# Fitting a nanobody to a charged protein surface

How can a binder grip a surface that water already solvates well? This site, on a bacterial allene oxide cyclase barrel-like domain-containing protein, mixes acidic, basic and polar side chains with a few hydrophobic ones, mostly on β-strands. A binder must repay the cost of displacing that water through charge pairing, hydrogen bonds or close packing.

Target sequence: MREVVFALEFRGAAGPVPGSPSERQARSTAPSQTLSPVLGGDGVRARVEPVEGERAVLQSRVERFGDGSFVEDGTIAYGSAGSVTFETLGRGWVGPAPVPGWVVGGVVWTITRGDGAFTGARGIITSNFTVGADGVVIDDHVARLYLP

Starting nanobody (VHH): QVQLQESGGGTVQPGGSLKLSCSAAPELIKIVNNMGWFRQAPGQEREFVAGIRWNDGDTYYADSVKGRFTISRDNAMNAVYLQMNSVKAEDTAVYYCAASKRRSMRRSPSRWDYWGQGTQVTVSS

Predicted complex (target, then binder):
């Protein structure tokens, strides 16, 4: 298997699931992009810059357990080439951010299925996210995929 | 063939205790990742009560039972238990044992693959 490691910043929103009060559904997108940290004398400056290419689309379902923990499953389409399906490994966590009205969180996903160019994919995706006071989700992924 | 079998249901006074048991077929335990308890009162939808992840014993509870109910497992007996303490009238329901092949714990009944027949718990004076 070959290893592919990459980062993508998704933006989107979450809302209720009709008929399922314990769940929320989320949709986020990420254009083709570079995410480049620059280290210097005044710390770290990071940029997300769009580049030419297709976009990724994430759709997921989330269940919270009332103690700040949650689980999530979903799919990520990486352009037209194919998609992966994932489930939470263990529990995710969400809590108040230092900015009033914002939350931060993180979760680890394991790849359970792939299609197209991702057929037989395995791996882990980490999600590190915020939800701002305006409800906008910013979700930074690092993926480590293993492709046949 | 019966893959999940509940026992231990009955009548209990408010504030009392009751322990439910569920035995799982050995073949089922080899393929599931989560076991748990749901309940259904008359006229209500089936709701999650508690769950346990088979491989590490991590536990999950609905807010309505947290602090009062305890889920546990016995690997040797292929069994899970629900210890119900400080029971209330609203705990009256049919309790179902369930199991799931999913890796993550889910609260939605549609995400669970195997179900027992149910056992009645009645909380009355």
């Amino acid at each position: 298997m070959r290893e592919v490691v990459f980062a993508l910043e998704f933006r989107g929103a979450a809302g209720p699931v009709p008929g399922s009060p314990s769940e929320r559904q989320a949709r986020s997108t990420a254009p083709s992009q570079t995410l480049s940290p620059v280290l210097g004398g005044d710390g770290v400056r990071a940029r997300v810059e769009p580049v030419e290419g297709e976009r990724a689309v994430l759709q997921s379902r989330v269940e919270r357990f009332g103690d700040g923990s949650f689980v999530e499953d979903g799919t990520i389409a990486y352009g037209s080439a194919g998609s992966v399906t994932f489930e939470t490994l263990g529990r995710g966590w969400v809590g108040p951010a230092p900015v009033p009205g914002w939350v931060v969180g993180g979760v680890v996903w394991t790849i359970t299925r792939g299609d197209g160019a991702f057929t037989g994919a395995r791996g882990i995706i980490t999600s590190n996210f915020t939800v701002g006071a305006d409800g906008v989700v910013i979700d930074d992924h690092v993926a480590r995929l293993y492709l046949p | 063939q019966v893959q999940l079998q509940e026992s231990g249901g009955g009548t209990v006074q408010p504030g009392g205790s009751l322990k439910l048991s569920c035995s799982a077929a050995p073949e089922l335990i080899k393929i599931v990742n989560n076991m748990g308890w749901f309940r259904q009162a008359p006229g209500q939808e089936r709701e999650f009560v508690a769950g346990i992840r088979w491989n590490d014993g991590d536990t999950y509870y609905a807010d309505s039972v947290k602090g009062r109910f305890t889920i546990s497992r016995d690997n040797a007996m292929n069994a899970v238990y629900l210890q119900m303490n400080s029971v209330k009238a609203e705990d009256t329901a049919v309790y179902y044992c369930a199991a799931s092949k999913r890796r993550s714990m889910r609260r939605s009944p549609s995400r669970w693959d195997y179900w027992g027949q149910g056992t009645q718990v009645t909380v009355s004076s």

Numbering is sequential along each chain and follows no antibody scheme. Mutations are always in the binder, and each step is made on, and compared with, the best design so far. All structures and effects on binding here come from computation, with no experiment behind them.

## Step 1: R103A

What happens when an arginine in CDR3 is cut back to alanine?

Result: The prediction is essentially unchanged, and the mutation is dropped. Neither this variant nor the starting design docks reliably, so there are no contacts to compare.

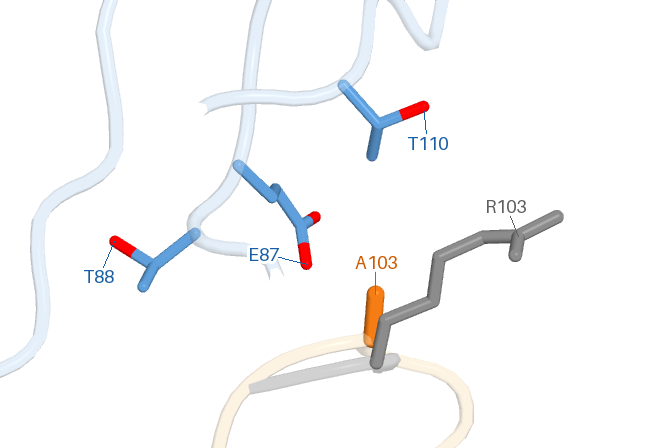
R103A near target E87, T88 and T110, with the old side chain gray, the new one orange and target residues blue. In every panel, a dashed line is a polar contact in that particular model; only those that persist from model to model count as bonds in the text.

## Step 2: R107Y and S108D

How does CDR3 fare with tyrosine for arginine and aspartate for serine?

Result: The pair ranks worse and is discarded. The loop becomes less positive, which might suit an acid-rich site poorly, but without a dependable binding model neither mutation can be blamed.

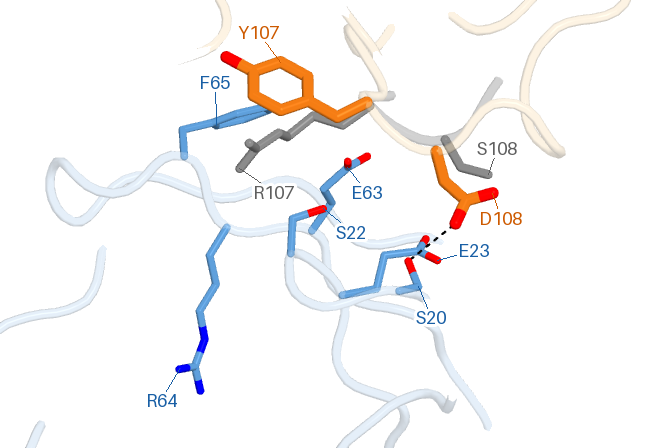
R107Y and S108D near target S20, S22, E23, E63 and F65.

## Step 3: R103Y and S108K

What if CDR3 takes a tyrosine at 103 and a lysine at 108?

Result: This pair comes out ahead in the prediction, and both mutations are kept. A defined pose now appears. Binder Y103 lies against target E87, L89, T110 and T112, with a backbone hydrogen bond to E87, while binder K108 only grazes target E23. The tyrosine makes more contact, but the credit cannot be divided between simultaneous changes.

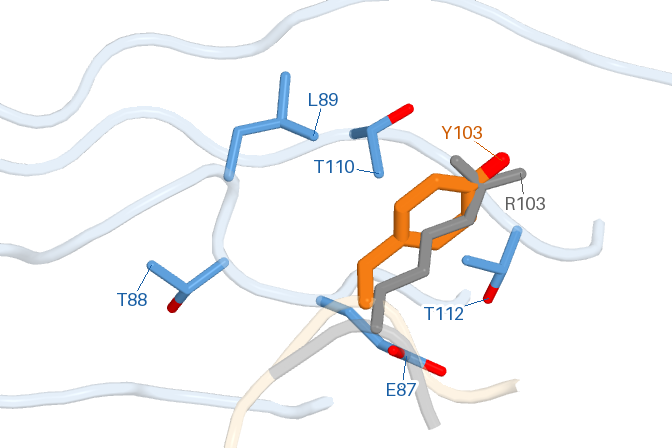
R103Y beside target E87, T88, L89, T110 and T112.

## Step 4: R106W

What follows from exchanging a CDR3 arginine for tryptophan?

Result: The predicted gain is large, and W106 is carried forward. The arginine formed salt bridges with target E23, E63 and D73. The tryptophan instead spreads over target R61, V62, E63, V71 and D73 and hydrogen-bonds to D73. Binder CDR2 also gives up contacts with target G90 and R91.

Exposed salt bridges compete with water and often yield little net energy. A rigid ring covering valine and the carbon stems of charged side chains plausibly offers more.

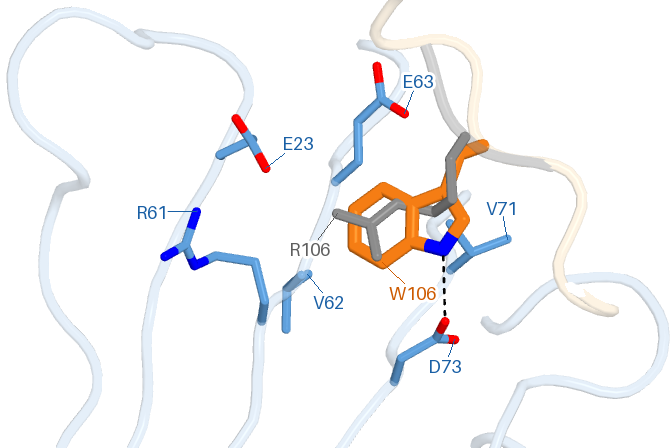
R106W among target E23, R61, V62, E63, V71 and D73.

## Step 5: W106V

How does a small, branched hydrophobic residue do at the same position?

Result: It scores far below tryptophan, which stays. Binder V106 only brushes target E63 and D73, and renewed CDR2 contacts with target R91 do not compensate. Hydrophobicity alone seems insufficient without the size to cover this patch.

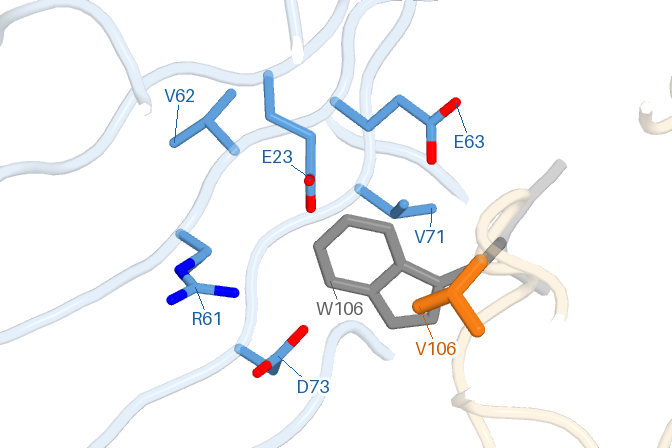
W106V with target R61, V62, E63, V71 and D73.

## Step 6: W106F

And with phenylalanine at 106?

Result: The mutation is predicted to be tolerated, with no clear gain, so tryptophan remains. Binder F106 rests against target V71 and D73 without the hydrogen bond, while binder R102 gains a salt bridge to target E87. Although that new pairing may help, the result suggests that an aromatic face matters more than tryptophan's hydrogen bond.

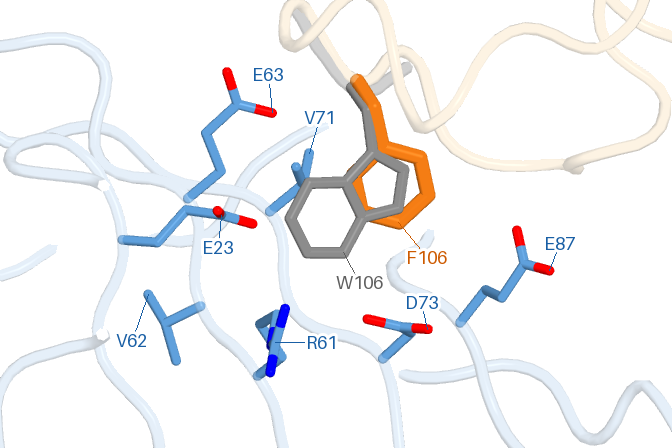
W106F with target R61, E63, V71, D73 and E87.

## Step 7: Y60F and M105H

What comes of removing a hydroxyl in CDR2 while swapping a CDR3 methionine for histidine?

Result: The variant falls behind in the prediction and is set aside. Binder Y60 lightly touched target G90 and R91, whereas F60 has no consistent partner. Binder H105, like the methionine, just skims target F65 and V71. Such marginal contacts do not explain the loss or show which mutation causes it.

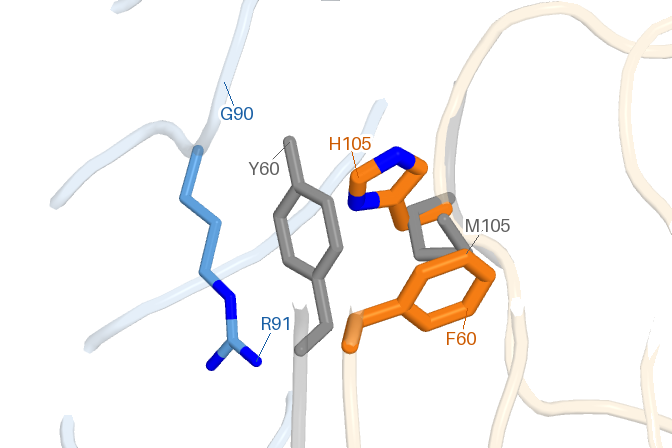
Y60F and M105H, with target G90 and R91.

## Step 8: K108G

What is the effect of removing the side chain at 108?

Result: The ranking holds about level, and lysine is retained. Binder G108 loses the hydrogen bond to target S20 and the contact with E23, but preserves the backbone hydrogen bond to E63. Binder S110 picks up a hydrogen bond to target E23. In this design, the lysine side chain appears dispensable.

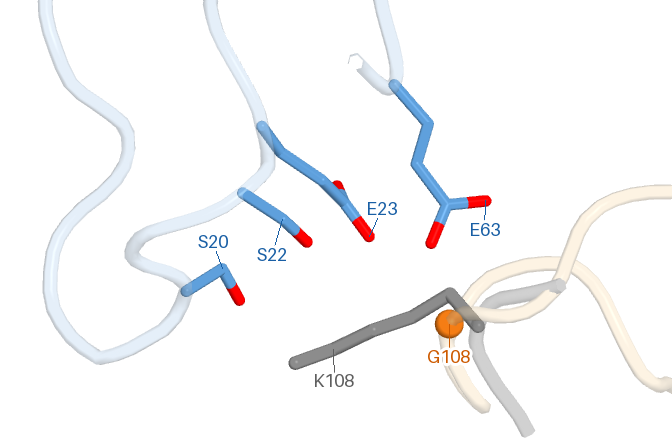
K108G near target S20, S22, E23 and E63.

## Step 9: Y103D and S104V

How do aspartate and valine fare at these adjacent CDR3 positions?

Result: The pair is predicted to be severely damaging and is rejected. The model no longer settles on a pose. Previously, binder Y103 lay along target E87, T88, L89 and T110. Binder S104 touched target V71 and hydrogen-bonded to D73, to the backbone of T88 and, through its own backbone, to E87. Aspartate might repel E87, and valine might crowd a tight polar spot; either could be responsible.

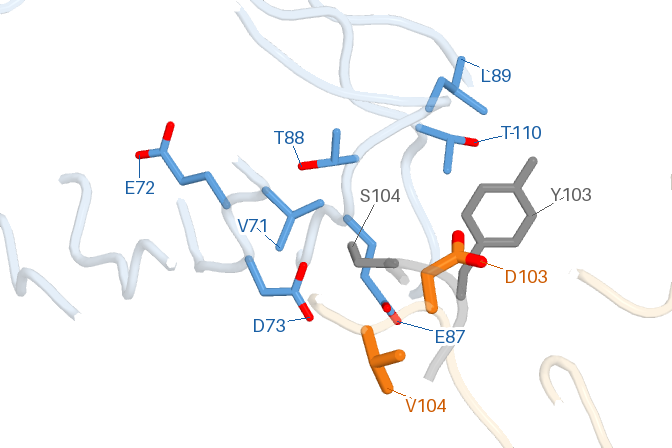
Y103D and S104V laid onto the earlier design's pose, with target V71, D73, E87, T88 and L89.

## Step 10: W106A

What does a lone methyl group do at 106?

Result: Alanine ranks far worse, so W106 stays. Binder A106 makes only glancing contact with target E63 and V71, and the pose shifts. Together with valine and phenylalanine, this suggests that a large ring here helps seat the whole loop.

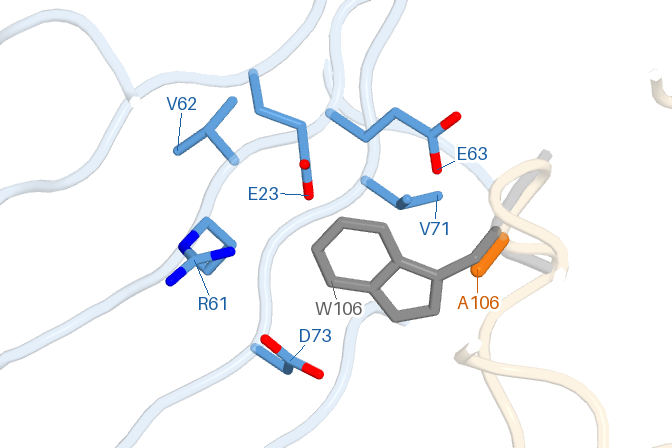
W106A with target R61, V62, E63, V71 and D73.

## Step 11: S104G

How does the design respond to glycine at 104?

Result: There is a predicted loss, and serine is kept. Binder G104 makes a backbone-to-backbone hydrogen bond with target T88 but loses the contact with V71 and the bonds to D73 and E87. Neighbouring binder Y103 comes away from target E87 and T88. Serine's small polar side chain probably helps position this stretch, which glycine may also make more flexible.

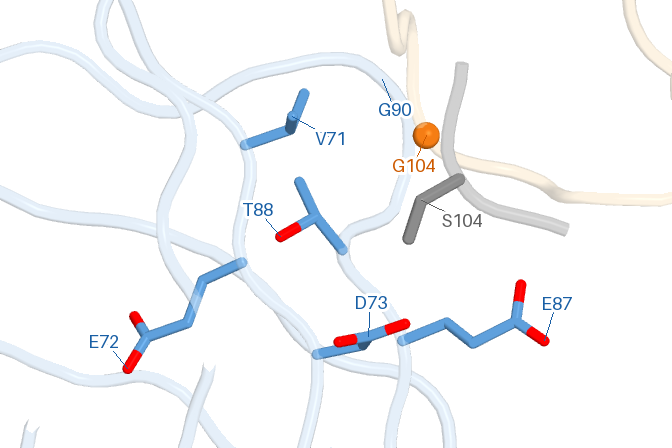
S104G near target V71, D73, E87, T88 and G90.

## Step 12: S104A and R107V

What happens with alanine at 104 and valine at 107?

Result: The combination scores far below the best design so far and is dropped. Binder A104 keeps the V71 contact and backbone bond to E87 on the target, but loses the hydrogen bonds to D73 and T88. Binder V107, like the arginine, touches target F65 and bonds through its backbone to E63. The missing hydroxyl at 104 is a reasonable suspect, although valine's share is unknown.

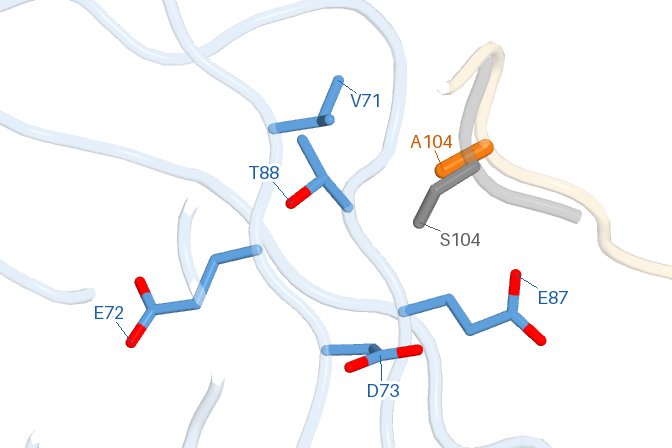
S104A near target V71, E72, D73, E87 and T88.

## Step 13: R107Y and S110Y

What about tyrosines at both 107 and 110 in CDR3?

Result: The pair is predicted to be advantageous, and both are adopted. Binder R107 sat close to the like charge of target R91. Y107 hydrogen-bonds to that residue instead, preserving the F65 contact and the backbone bond to E63. Binder S110 had no lasting contact, whereas Y110 leans on target E23 and hydrogen-bonds to E23 and R61.

Tyrosine's hydroxyl can partner either an acid or a base, which may suit this mixed surface, though neither mutation is tested alone. The gain comes despite binder S104 and W106 losing their hydrogen bonds to target D73.

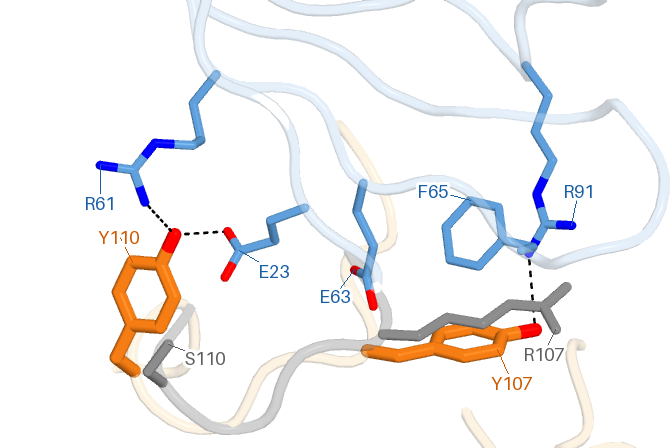
R107Y and S110Y among target E23, R61, E63, F65 and R91.

## Step 14: K108T

How does threonine compare with lysine at 108?

Result: It comes out far behind in the prediction, and lysine stays. Binder K108 hydrogen-bonded to target S22 and lay against E23 and E63; with threonine, no reliable pose emerges. The contacts do not explain why glycine was tolerated earlier. Lysine may matter more alongside the new tyrosines, or branched threonine may disturb a backbone shape that glycine allows.

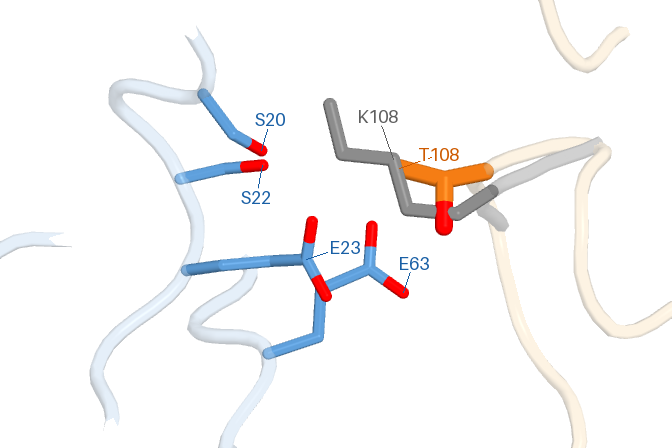
K108T laid onto the earlier design's pose, with target S20, S22, E23 and E63.

## Step 15: Y103R

What if position 103 returns to its original arginine?

Result: The predicted effect is neutral, and tyrosine is left in place. Binder R103 retains the contact and backbone hydrogen bond with target E87 but does not touch L89. The aromatic ring thus seems unnecessary in this design.

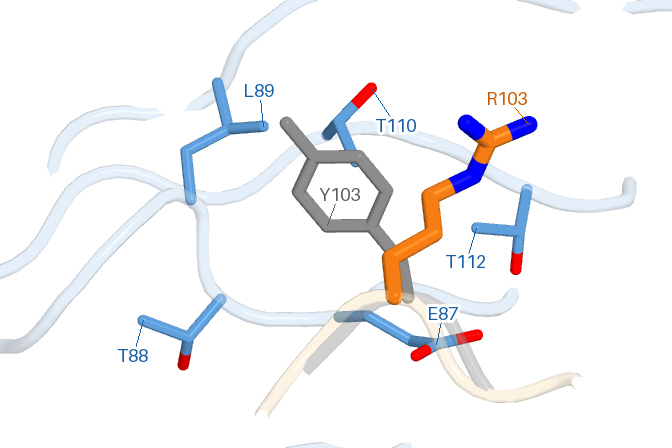
Y103R beside target E87, T88, L89, T110 and T112.

## Step 16: Y103I

And with isoleucine at 103?

Result: Isoleucine ranks better and is carried forward. Like arginine, binder I103 keeps the contact and backbone bond with target E87 and loses L89, so contacts do not explain the gain. One possibility is that β-branching favors an extended backbone beside the target strand.

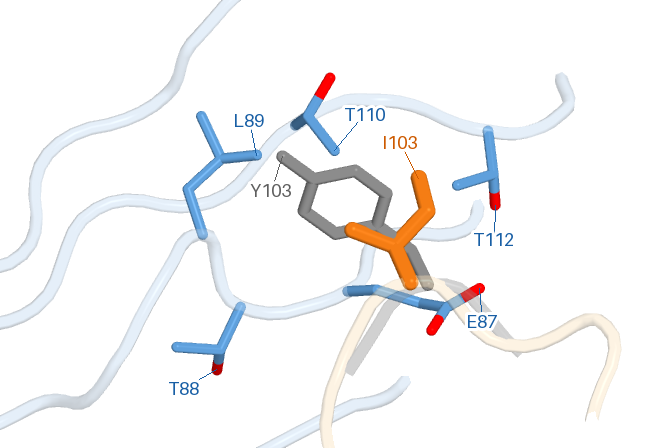
Y103I beside target E87, T88, L89, T110 and T112.

## Step 17: R102D and K108S

What happens when CDR3 takes aspartate at 102 and serine at 108?

Result: The predicted loss is large, and neither mutation is kept. Binder R102 formed a salt bridge with target D73, while binder K108 hydrogen-bonded to target S20 and S22 and touched E23 and E63. The variant has no trustworthy pose. Removing positive charges and adding a negative one probably disfavors this acidic patch, but the two effects cannot be separated.

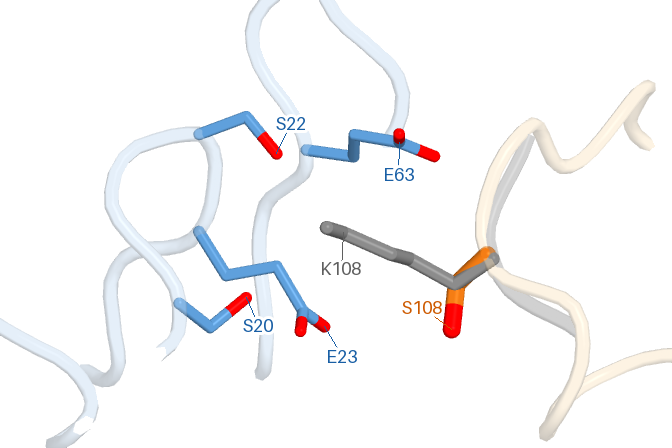
K108S laid onto the earlier design's pose, with target S20, S22, E23 and E63.

## What this target wants from a binder

The best design overall comes from step 16 and carries R103I, R106W, R107Y, S108K and S110Y. It ranks far above the start, with a confidently predicted interface.

Final sequence: QVQLQESGGGTVQPGGSLKLSCSAAPELIKIVNNMGWFRQAPGQEREFVAGIRWNDGDTYYADSVKGRFTISRDNAMNAVYLQMNSVKAEDTAVYYCAASKRISMWYKPYRWDYWGQGTQVTVSS

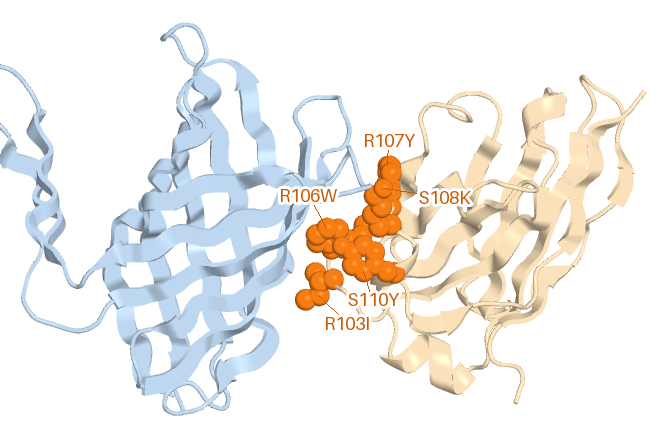
The final complex, with the target pale blue, the binder pale orange and side chains that differ from the start as orange spheres.

The predictions favor an interface carried by CDR3, with CDR2's Y60 resting against target R91. The clearest preference is a large aromatic residue at binder 106, covering the target patch around E63, V71 and D73. Isoleucine does best among the residues compared at binder 103, and serine at 104, where the loop hydrogen-bonds to target E87 and T88.

Tyrosines at binder 107 and 110 are favored as a pair, reaching target R91 and target E23 and R61, respectively. Lysine is the safest choice at binder 108, beside target S20, S22, E23 and E63. Binder R102 and R111 form salt bridges with target D73, although neither is tested alone.

The predictions argue against small residues or arginine at binder 106, threonine at 108 and replacing serine at 104. Every variant that adds an aspartate to CDR3 also ranks worse, though always with a second mutation present.